# Fitting a nanobody to an Asgard mobile domain

A surface that mixes charged side chains, exposed backbone and a small hydrophobic patch poses a difficult chemical problem. A binder must cover the nonpolar atoms while replacing the hydrogen bonds that nearby polar groups make with water. Our example is a site on a PEP-utilising enzyme mobile domain-containing protein from the Asgard group, and the binder is a nanobody (VHH). Every structure and outcome here is computed, and none rests on a binding measurement.

Target sequence: MNDADTPVFPILRGESVSESGEFNGRAVLVCTPEDLNREWAAESIAILHKDLESYFNENPAALDSLFKEVTVVLAEFGESISPFATFATQHGAIAVVKVSDATHVLEEGMNIRVEAIENQGDVFFID

Starting nanobody: QVQLVESGGGMVQPGGSLRLSCAASGFTFSESVMSWVRRAPGKGPEWVSDIRPNGGTTYYADSVKGRFTISRDNAKNTLYLQMNSLKPEDTALYYCVKGNGRLRRPDNSWGQGTQVTVSS

Folding the sequences together gives this model.
Amino acid sequence: MNDADTPVFPILRGESVSESGEFNGRAVLVCTPEDLNREWAAESIAILHKDLESYFNENPAALDSLFKEVTVVLAEFGESISPFATFATQHGAIAVVKVSDATHVLEEGMNIRVEAIENQGDVFFID
Amino acid sequence: QVQLVESGGGMVQPGGSLRLSCAASGFTFSESVMSWVRRAPGKGPEWVSDIRPNGGTTYYADSVKGRFTISRDNAKNTLYLQMNSLKPEDTALYYCVKGNGRLRRPDNSWGQGTQVTVSS
Repeated sequence: MNDADTPVFPILRGESVSESGEFNGRAVLVCTPEDLNREWAAESIAILHKDLESYFNENPAALDSLFKEVTVVLAEFGESISPFATFATQHGAIAVVKVSDATHVLEEGMNIRVEAIENQGDVFFID
Repeated sequence: QVQLVESGGGMVQPGGSLRLSCAASGFTFSESVMSWVRRAPGKGPEWVSDIRPNGGTTYYADSVKGRFTISRDNAKNTLYLQMNSLKPEDTALYYCVKGNGRLRRPDNSWGQGTQVTVSS
């Protein structure tokens, strides 16, 4: 029996709520609101911890400001009808929500590829 | 139907300047991210700059930062790229792109491009 090629599986998966496309970048973990106060590189992919859900619900302008800095956001929380979809679309960005355990699976600075196709967002290691 | 028509390319000596324009139609320009992407001979596409619709925030590749300025005129549906201090490595076909040019997208809309040649 030949070993058949196995499909490459993503290391994380969530719901894409905005633009389709793909992006190669580096993970930036955002675990507290203070982690938003930083210099963002062009290749940054923001990874939002689930504890930030209430913060962004109370501070939607902070989410708009984040999309001014980054092209891709992965959040451990969120719904398909949410400010993520609105702001990401206005900025031509990818937003993937419900990415469970993203801040535990990903390390700061890790190289990843995010693929958003229809309503699904997949995350792959690049290296 | 999305239409993007670039102009303003040409030949310049190193240190020279050019201003590229892109006339856009067929979509709500003022609500779209707009980008410049370039393709040097024998190379794949390279993102140069983009400009966001709200607030007009601008972003640049490191190789052009400080020399190039992206701008837009929403009343004229026109995107611009002012290129100063041009170098031979800036020689490329420059494309106007509807959307975020950093993303690889199946539905990207590109113009036909305008040639910029910087000869030493």

Numbering runs sequentially along each chain, without an antibody scheme. On the target, strands supply G21, E22, F23 and I94, helices supply F67, K68 and T89 to H91, and loops supply E19, S20, T71, G92 and A93. The nanobody approaches with its three binding loops, CDR1 to CDR3.

Each step edits the nanobody and compares the variant with the reference, the best design up to that point.

## Step 1: R105Y

The R105Y variant is predicted to bind less strongly than the starting design. In CDR3, R105 forms a salt bridge with target E19. Tyrosine cannot supply the positive charge, which may explain why the variant has no reliable placement on the target. The starting design remains the reference.

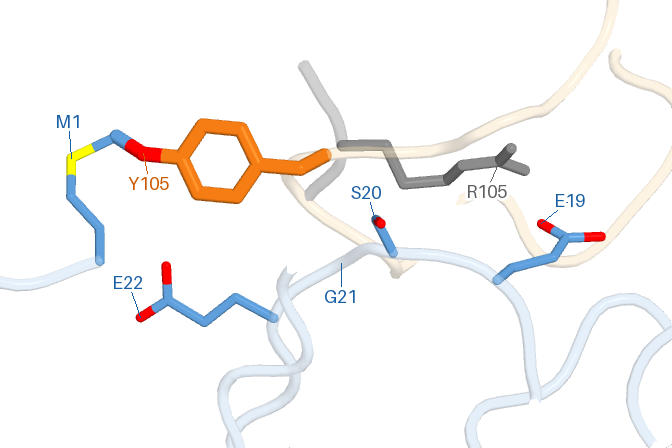
R105Y is shown near target E19, S20, G21 and E22, with the old side chain gray, the new one orange and target residues blue. Throughout, dashed lines are the polar contacts of just the one model drawn; some don't hold up in repeat predictions, and the text doesn't count them.

## Step 2: R52L+T57A

Relative to the reference, R52L+T57A is predicted to disfavor complex formation. In CDR2, R52 hydrogen-bonds to the backbone of target F67, while T57 only grazes target K68. Both replacements remove polar groups, but the variant's binding geometry is uncertain and neither edit can be blamed alone. The pair is dropped.

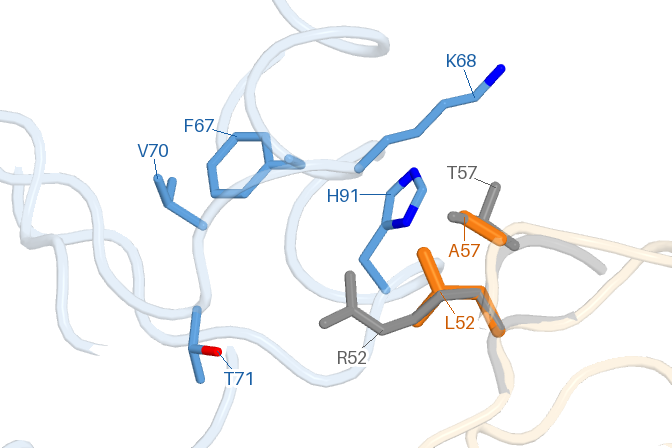
R52L+T57A is laid onto the earlier design's pose, near target F67, K68, T71 and H91.

## Step 3: R104Y

Set against the reference, the R104Y variant shows inferior predicted binding. R104 in CDR3 rests against target E22, and their backbones share a hydrogen bond. Tyrosine could in principle keep that bond, and no dependable model of the new complex emerges, so the contacts do not settle the cause. Arginine stays.

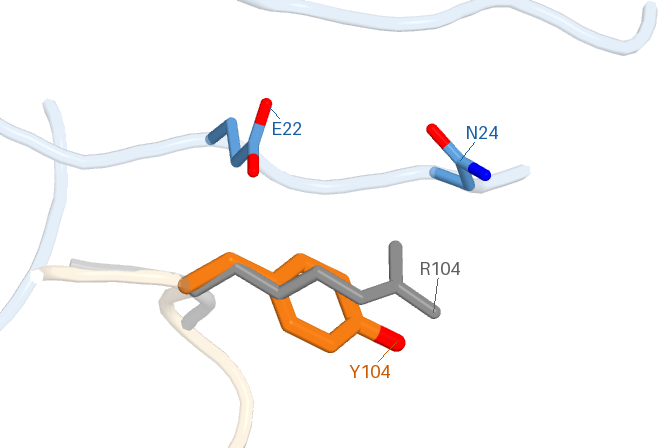
R104Y is shown beside target E22 and N24.

## Step 4: Y59D

The Y59D variant is expected to bind less strongly. Y59 in CDR2 lies against target K68 and E69 and hydrogen-bonds to their backbone. Aspartate's contacts cannot be assigned, but it plausibly falls short of that backbone and brings an unwelcome negative charge toward E69. The edit is discarded.

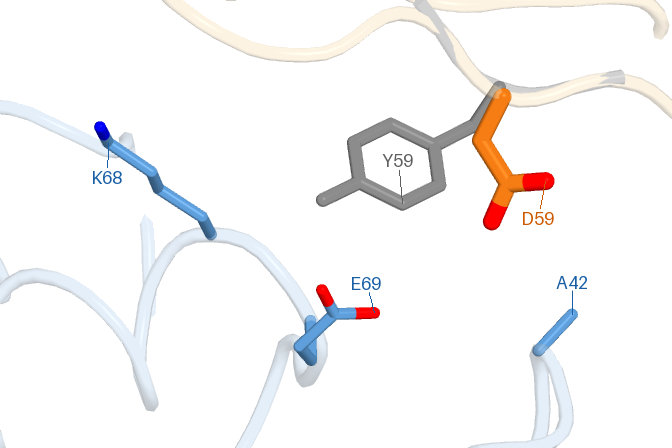
Y59D is overlaid on the earlier pose, with target A42, K68 and E69.

## Step 5: L103I+R105K

In the predictions, L103I+R105K seems to favor complex formation relative to the reference. In CDR3, L103 touches target F23, T71 and I94. Isoleucine, which branches closer to the backbone, keeps T71 and I94 and trades F23 for G21 and A93. K105 preserves the salt bridge to target E19 and adds a hydrogen bond to the backbone of S20. Binder V33 also gains contact with target G92.

Both edits keep the chemical class while changing shape, which may refine the fit, though their contributions cannot be separated. This variant becomes the reference.

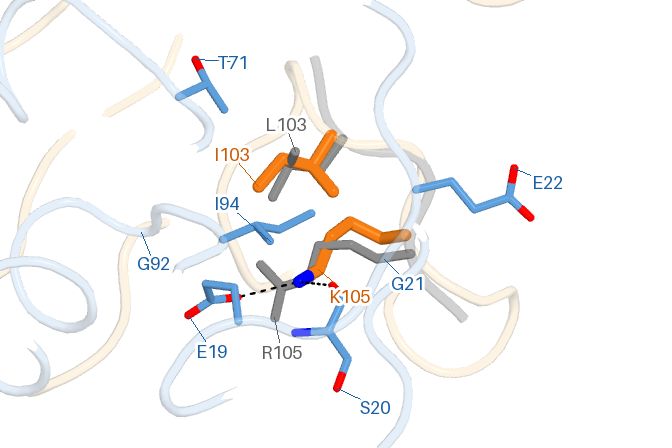
L103I+R105K is shown with target E19, S20, G21, T71 and I94.

## Step 6: R52T+R102W

Compared with the new reference, R52T+R102W has far inferior predicted binding. In the reference, binder R52 now leans on target H91, and R102 in CDR3 just brushes target F23 and T71. The variant cannot be placed with confidence, and these modest contacts do not explain so large a loss. Neither edit is kept.

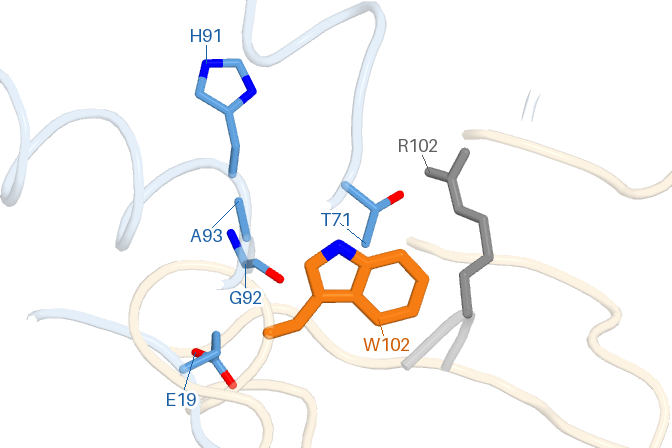
R102W is laid onto the earlier pose, near target T71, H91, G92 and A93.

## Step 7: R52W

The R52W variant is predicted to bind much less strongly. Flexible arginine fits against target H91, whereas the tryptophan variant finds no convincing arrangement. A broad, rigid ring may be too bulky beside this helix. The reference stands.

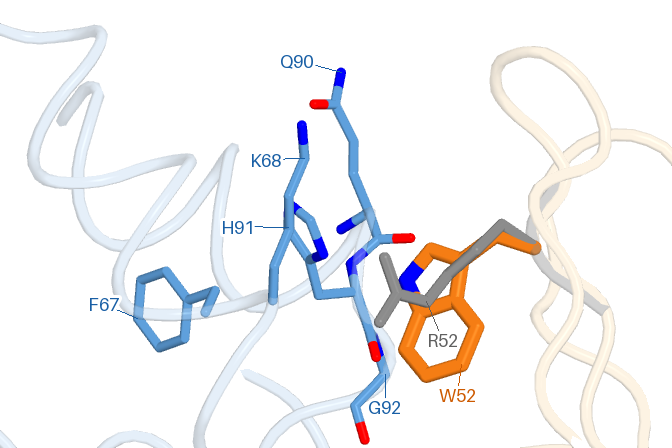
R52W is superimposed on the earlier pose, with target F67, K68, Q90 and H91.

## Step 8: Y59L+N100E

Relative to the reference, Y59L+N100E seems to strongly disfavor the modelled complex. Binder Y59 has only a glancing contact with target K68 at this stage, while N100 in CDR3 sits against target G92 and hydrogen-bonds to its backbone. The new contacts are unresolved. A longer, charged glutamate may fit poorly so close to backbone, although Y59L could also contribute. Both edits are dropped.

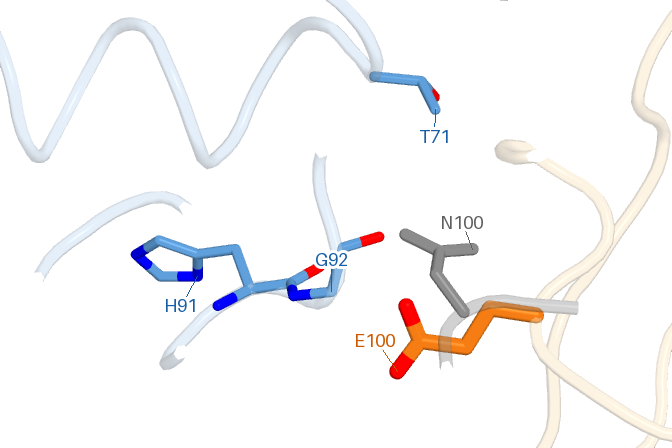
N100E is shown near target T71, H91 and G92.

## Step 9: I103P

When I103P is set against the reference, its computed binding is far inferior. Binder I103 nestles among target G21, T71, A93 and I94, and the proline variant has no trustworthy placement. Proline restricts the backbone and has less reach, so it may both distort CDR3 and uncover this patch. Isoleucine stays.

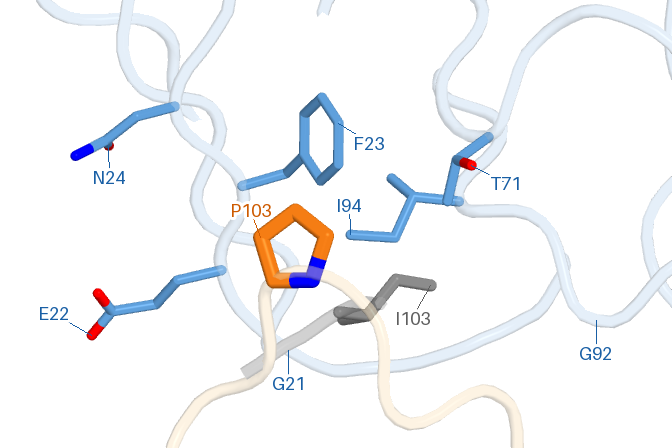
I103P is laid onto the earlier pose, with target G21, F23, T71 and I94.

## Step 10: N100T+K105Y

The N100T+K105Y variant is expected to bind much less strongly. It replaces the asparagine bonded to the backbone of target G92 and the lysine that engages target E19 and S20, leaving no clear binding geometry. Loss of the salt bridge would agree with step 1, but threonine's share is unknown. The reference is unchanged.

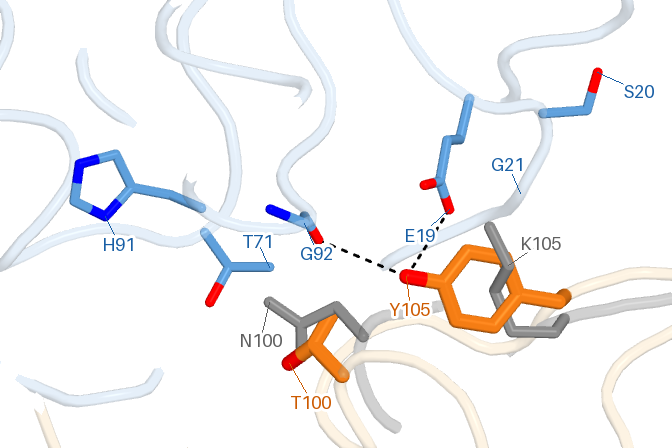
N100T+K105Y is shown with target E19, S20, H91 and G92.

## Step 11: V33T

Relative to the reference, V33T is predicted to strongly disfavor complex formation. V33 in CDR1 presses against target G92, while the threonine variant cannot be positioned reliably. Threonine has nearly the same shape, with a hydroxyl replacing a methyl group, so the likely cost is burying a polar group without a partner. Valine is retained.

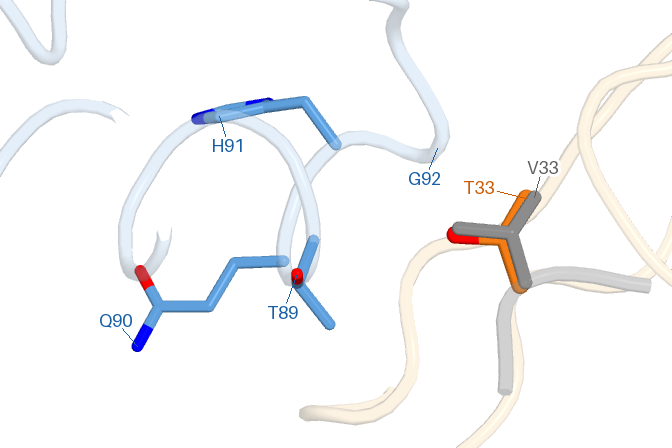
V33T is shown beside target T89, Q90, H91 and G92.

## Step 12: R52G+N100A

Set against the reference, R52G+N100A shows superior predicted binding. G52 gives up arginine's contact with target H91 and only skims Q90. A100 still touches target G92 but loses asparagine's hydrogen bond. The gains appear elsewhere: binder P53 meets target Q90, binder Y59 hydrogen-bonds to target H91, and binder R102 bonds to the backbone of H91.

Smaller side chains may let their neighbors settle against the helix, although neither edit is tested alone. A hydrogen bond seen in a model can therefore be dispensable. The pair is carried forward in the new reference.

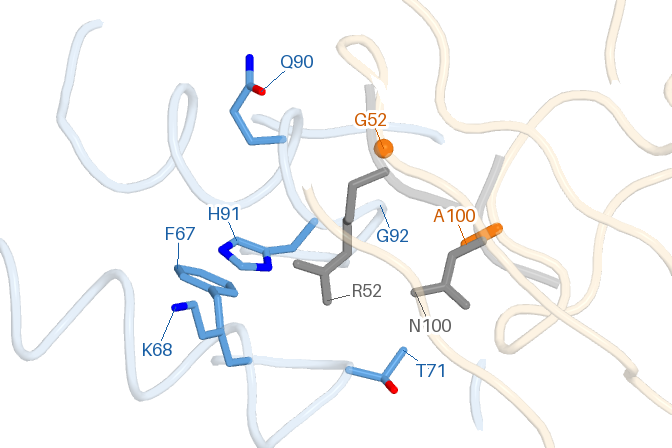
R52G+N100A is shown with target F67, K68, Q90, H91 and G92.

## Step 13: Y59N+R102L

The Y59N+R102L variant is predicted to bind much less strongly. Both original residues hydrogen-bond to target H91, with R102 reaching its backbone. Asparagine is probably too short to stand in for tyrosine, and leucine's side chain cannot donate a hydrogen bond. The variant has no well-defined placement, and either edit could be responsible. Neither is kept.

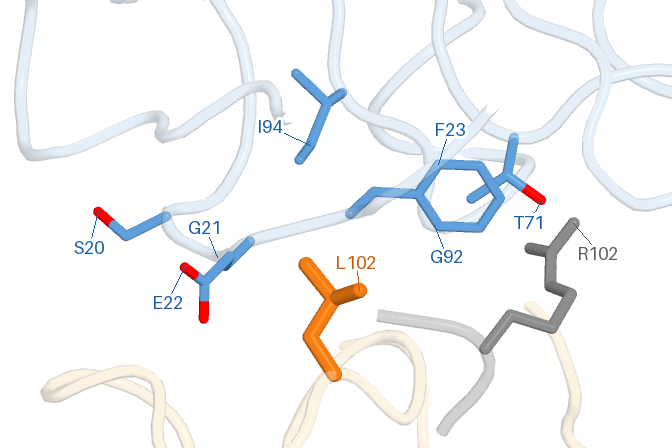
R102L is overlaid on the earlier pose, near target F23, T71, G92 and I94.

## Step 14: S32N

Relative to the reference, S32N seems to leave predicted complex formation about the same. Neither serine nor asparagine at this CDR1 position makes a lasting contact with the target, which plausibly explains why the swap matters little. The reference keeps serine.

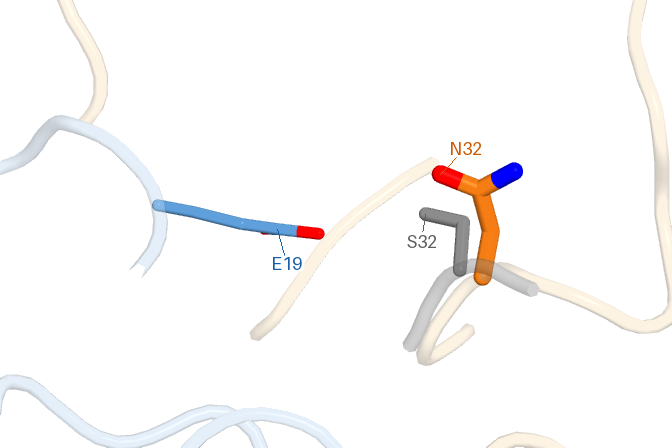
S32N is shown with target E19.

## Step 15: P53H+R102T

Compared with the reference, P53H+R102T has far inferior computed binding. P53 in CDR2 lies against target Q90, and binder R102 bonds to the backbone of target H91. The new contacts are uncertain. Threonine probably cannot match arginine's reach, and the paired change hides whatever histidine does alone. Both edits are discarded.

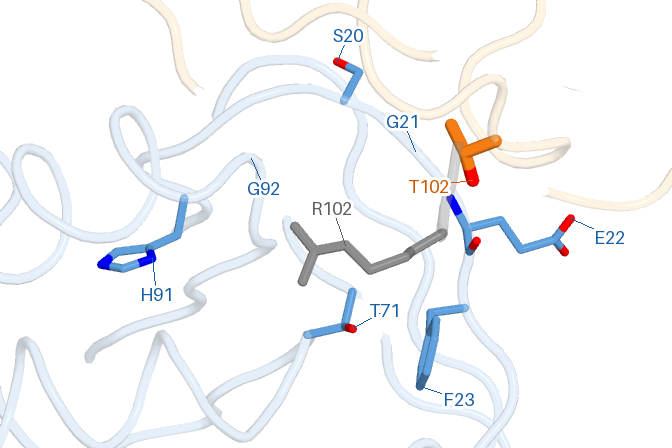
R102T is laid onto the earlier pose, with target F23, T71, H91 and G92.

## Step 16: R102Y

The R102Y variant is expected to bind much less strongly. This edit isolates position 102, removing the arginine that bonds to the backbone of target H91, and no credible bound arrangement remains. Tyrosine can donate a hydrogen bond, but its rigid ring may not deliver the donor to the same spot. Arginine stays.

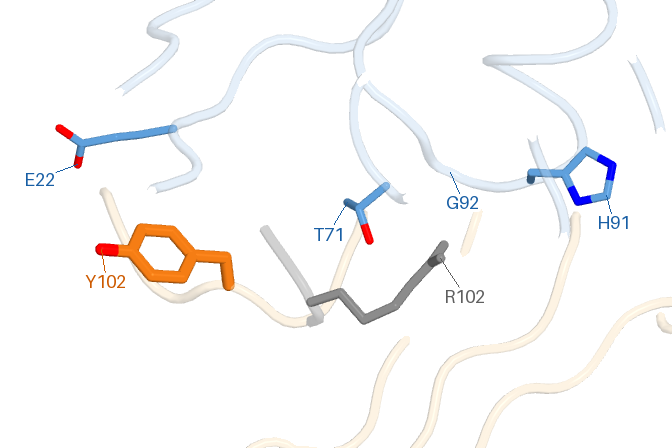
R102Y is superimposed on the earlier pose, near target E22, T71, H91 and G92.

## Step 17: P53Y

Relative to the reference, P53Y is predicted to favor complex formation. Where proline touches target Q90, tyrosine covers both T89 and Q90 and makes a backbone-to-backbone hydrogen bond with Q90. Binder N54 also gains contact with Q90, and binder T57 with target K68.

The ring offers more surface to the helix, and replacing proline frees a backbone NH and relaxes the loop's geometry. Either effect may help CDR2 fit. This variant becomes the reference.

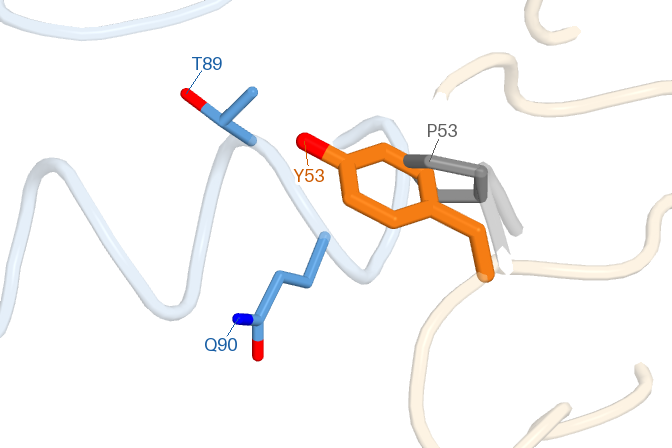
P53Y is shown beside target T89 and Q90.

## Step 18: R102K

Set against the reference, R102K shows far inferior predicted binding. Binder R102 now rests on target T71 and hydrogen-bonds both to it and to the backbone of H91. The lysine variant has no dependable placement despite keeping the charge. This suggests a need for arginine's flat guanidinium group, which can donate hydrogen bonds in several directions. The edit is dropped.

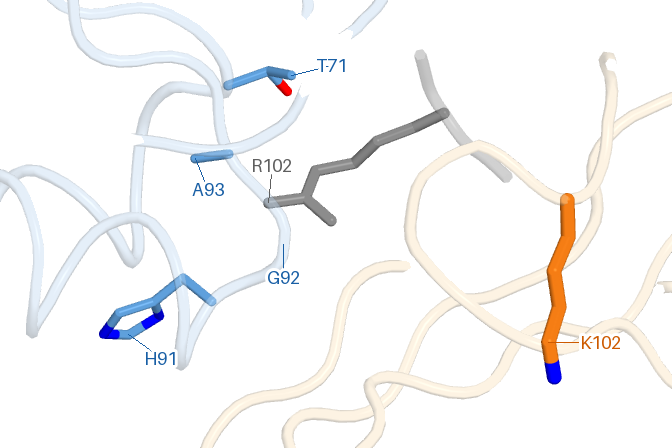
R102K is laid onto the earlier pose, with target T71, H91, G92 and A93.

## The resulting design: R52G+P53Y+N100A+L103I+R105K

The best design overall comes from step 17. Its predicted binding is far better than that of the starting nanobody, although confidence in the modelled interface is only moderate.

Final sequence: QVQLVESGGGMVQPGGSLRLSCAASGFTFSESVMSWVRRAPGKGPEWVSDIGYNGGTTYYADSVKGRFTISRDNAKNTLYLQMNSLKPEDTALYYCVKGAGRIRKPDNSWGQGTQVTVSS

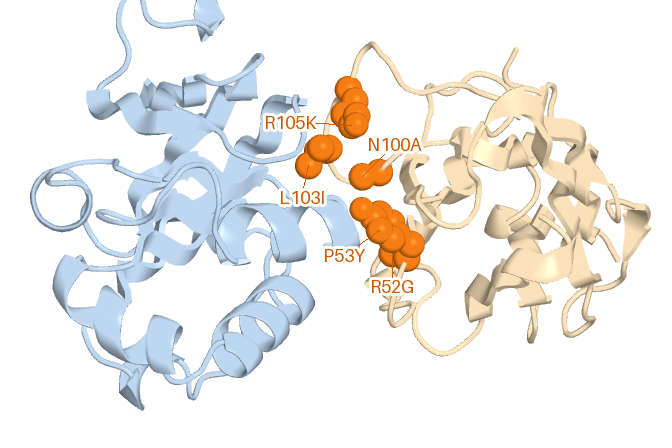
The whole final complex is shown with the target pale blue, the binder pale orange and the side chains that differ from the start as orange spheres.

## What this target wants from a binder

The predictions favor a CDR3 that matches each part of this mixed surface. Arginine at 102 links target T71 to the backbone of H91, and isoleucine at 103 covers target F23 and I94 in the final model. R104 pairs its backbone with that of target E22, and a positive side chain at 105, here lysine, meets target E19.

Around target G92, the models favor compact nonpolar residues, binder V33 and A100, the latter adopted together with G52. Against the helices they favor tyrosines. Binder Y53 lies on target T89 and Q90, while Y59 rests on target K68 and hydrogen-bonds to H91 and the backbone of F67. Binder N54 and T57 add packing alongside them.

The predictions argue against tryptophan at 52, threonine at 33, aspartate at 59, proline at 103 and tyrosine at 104 or 105. They also disfavor every tested variant that replaces R102, even when the positive charge is preserved.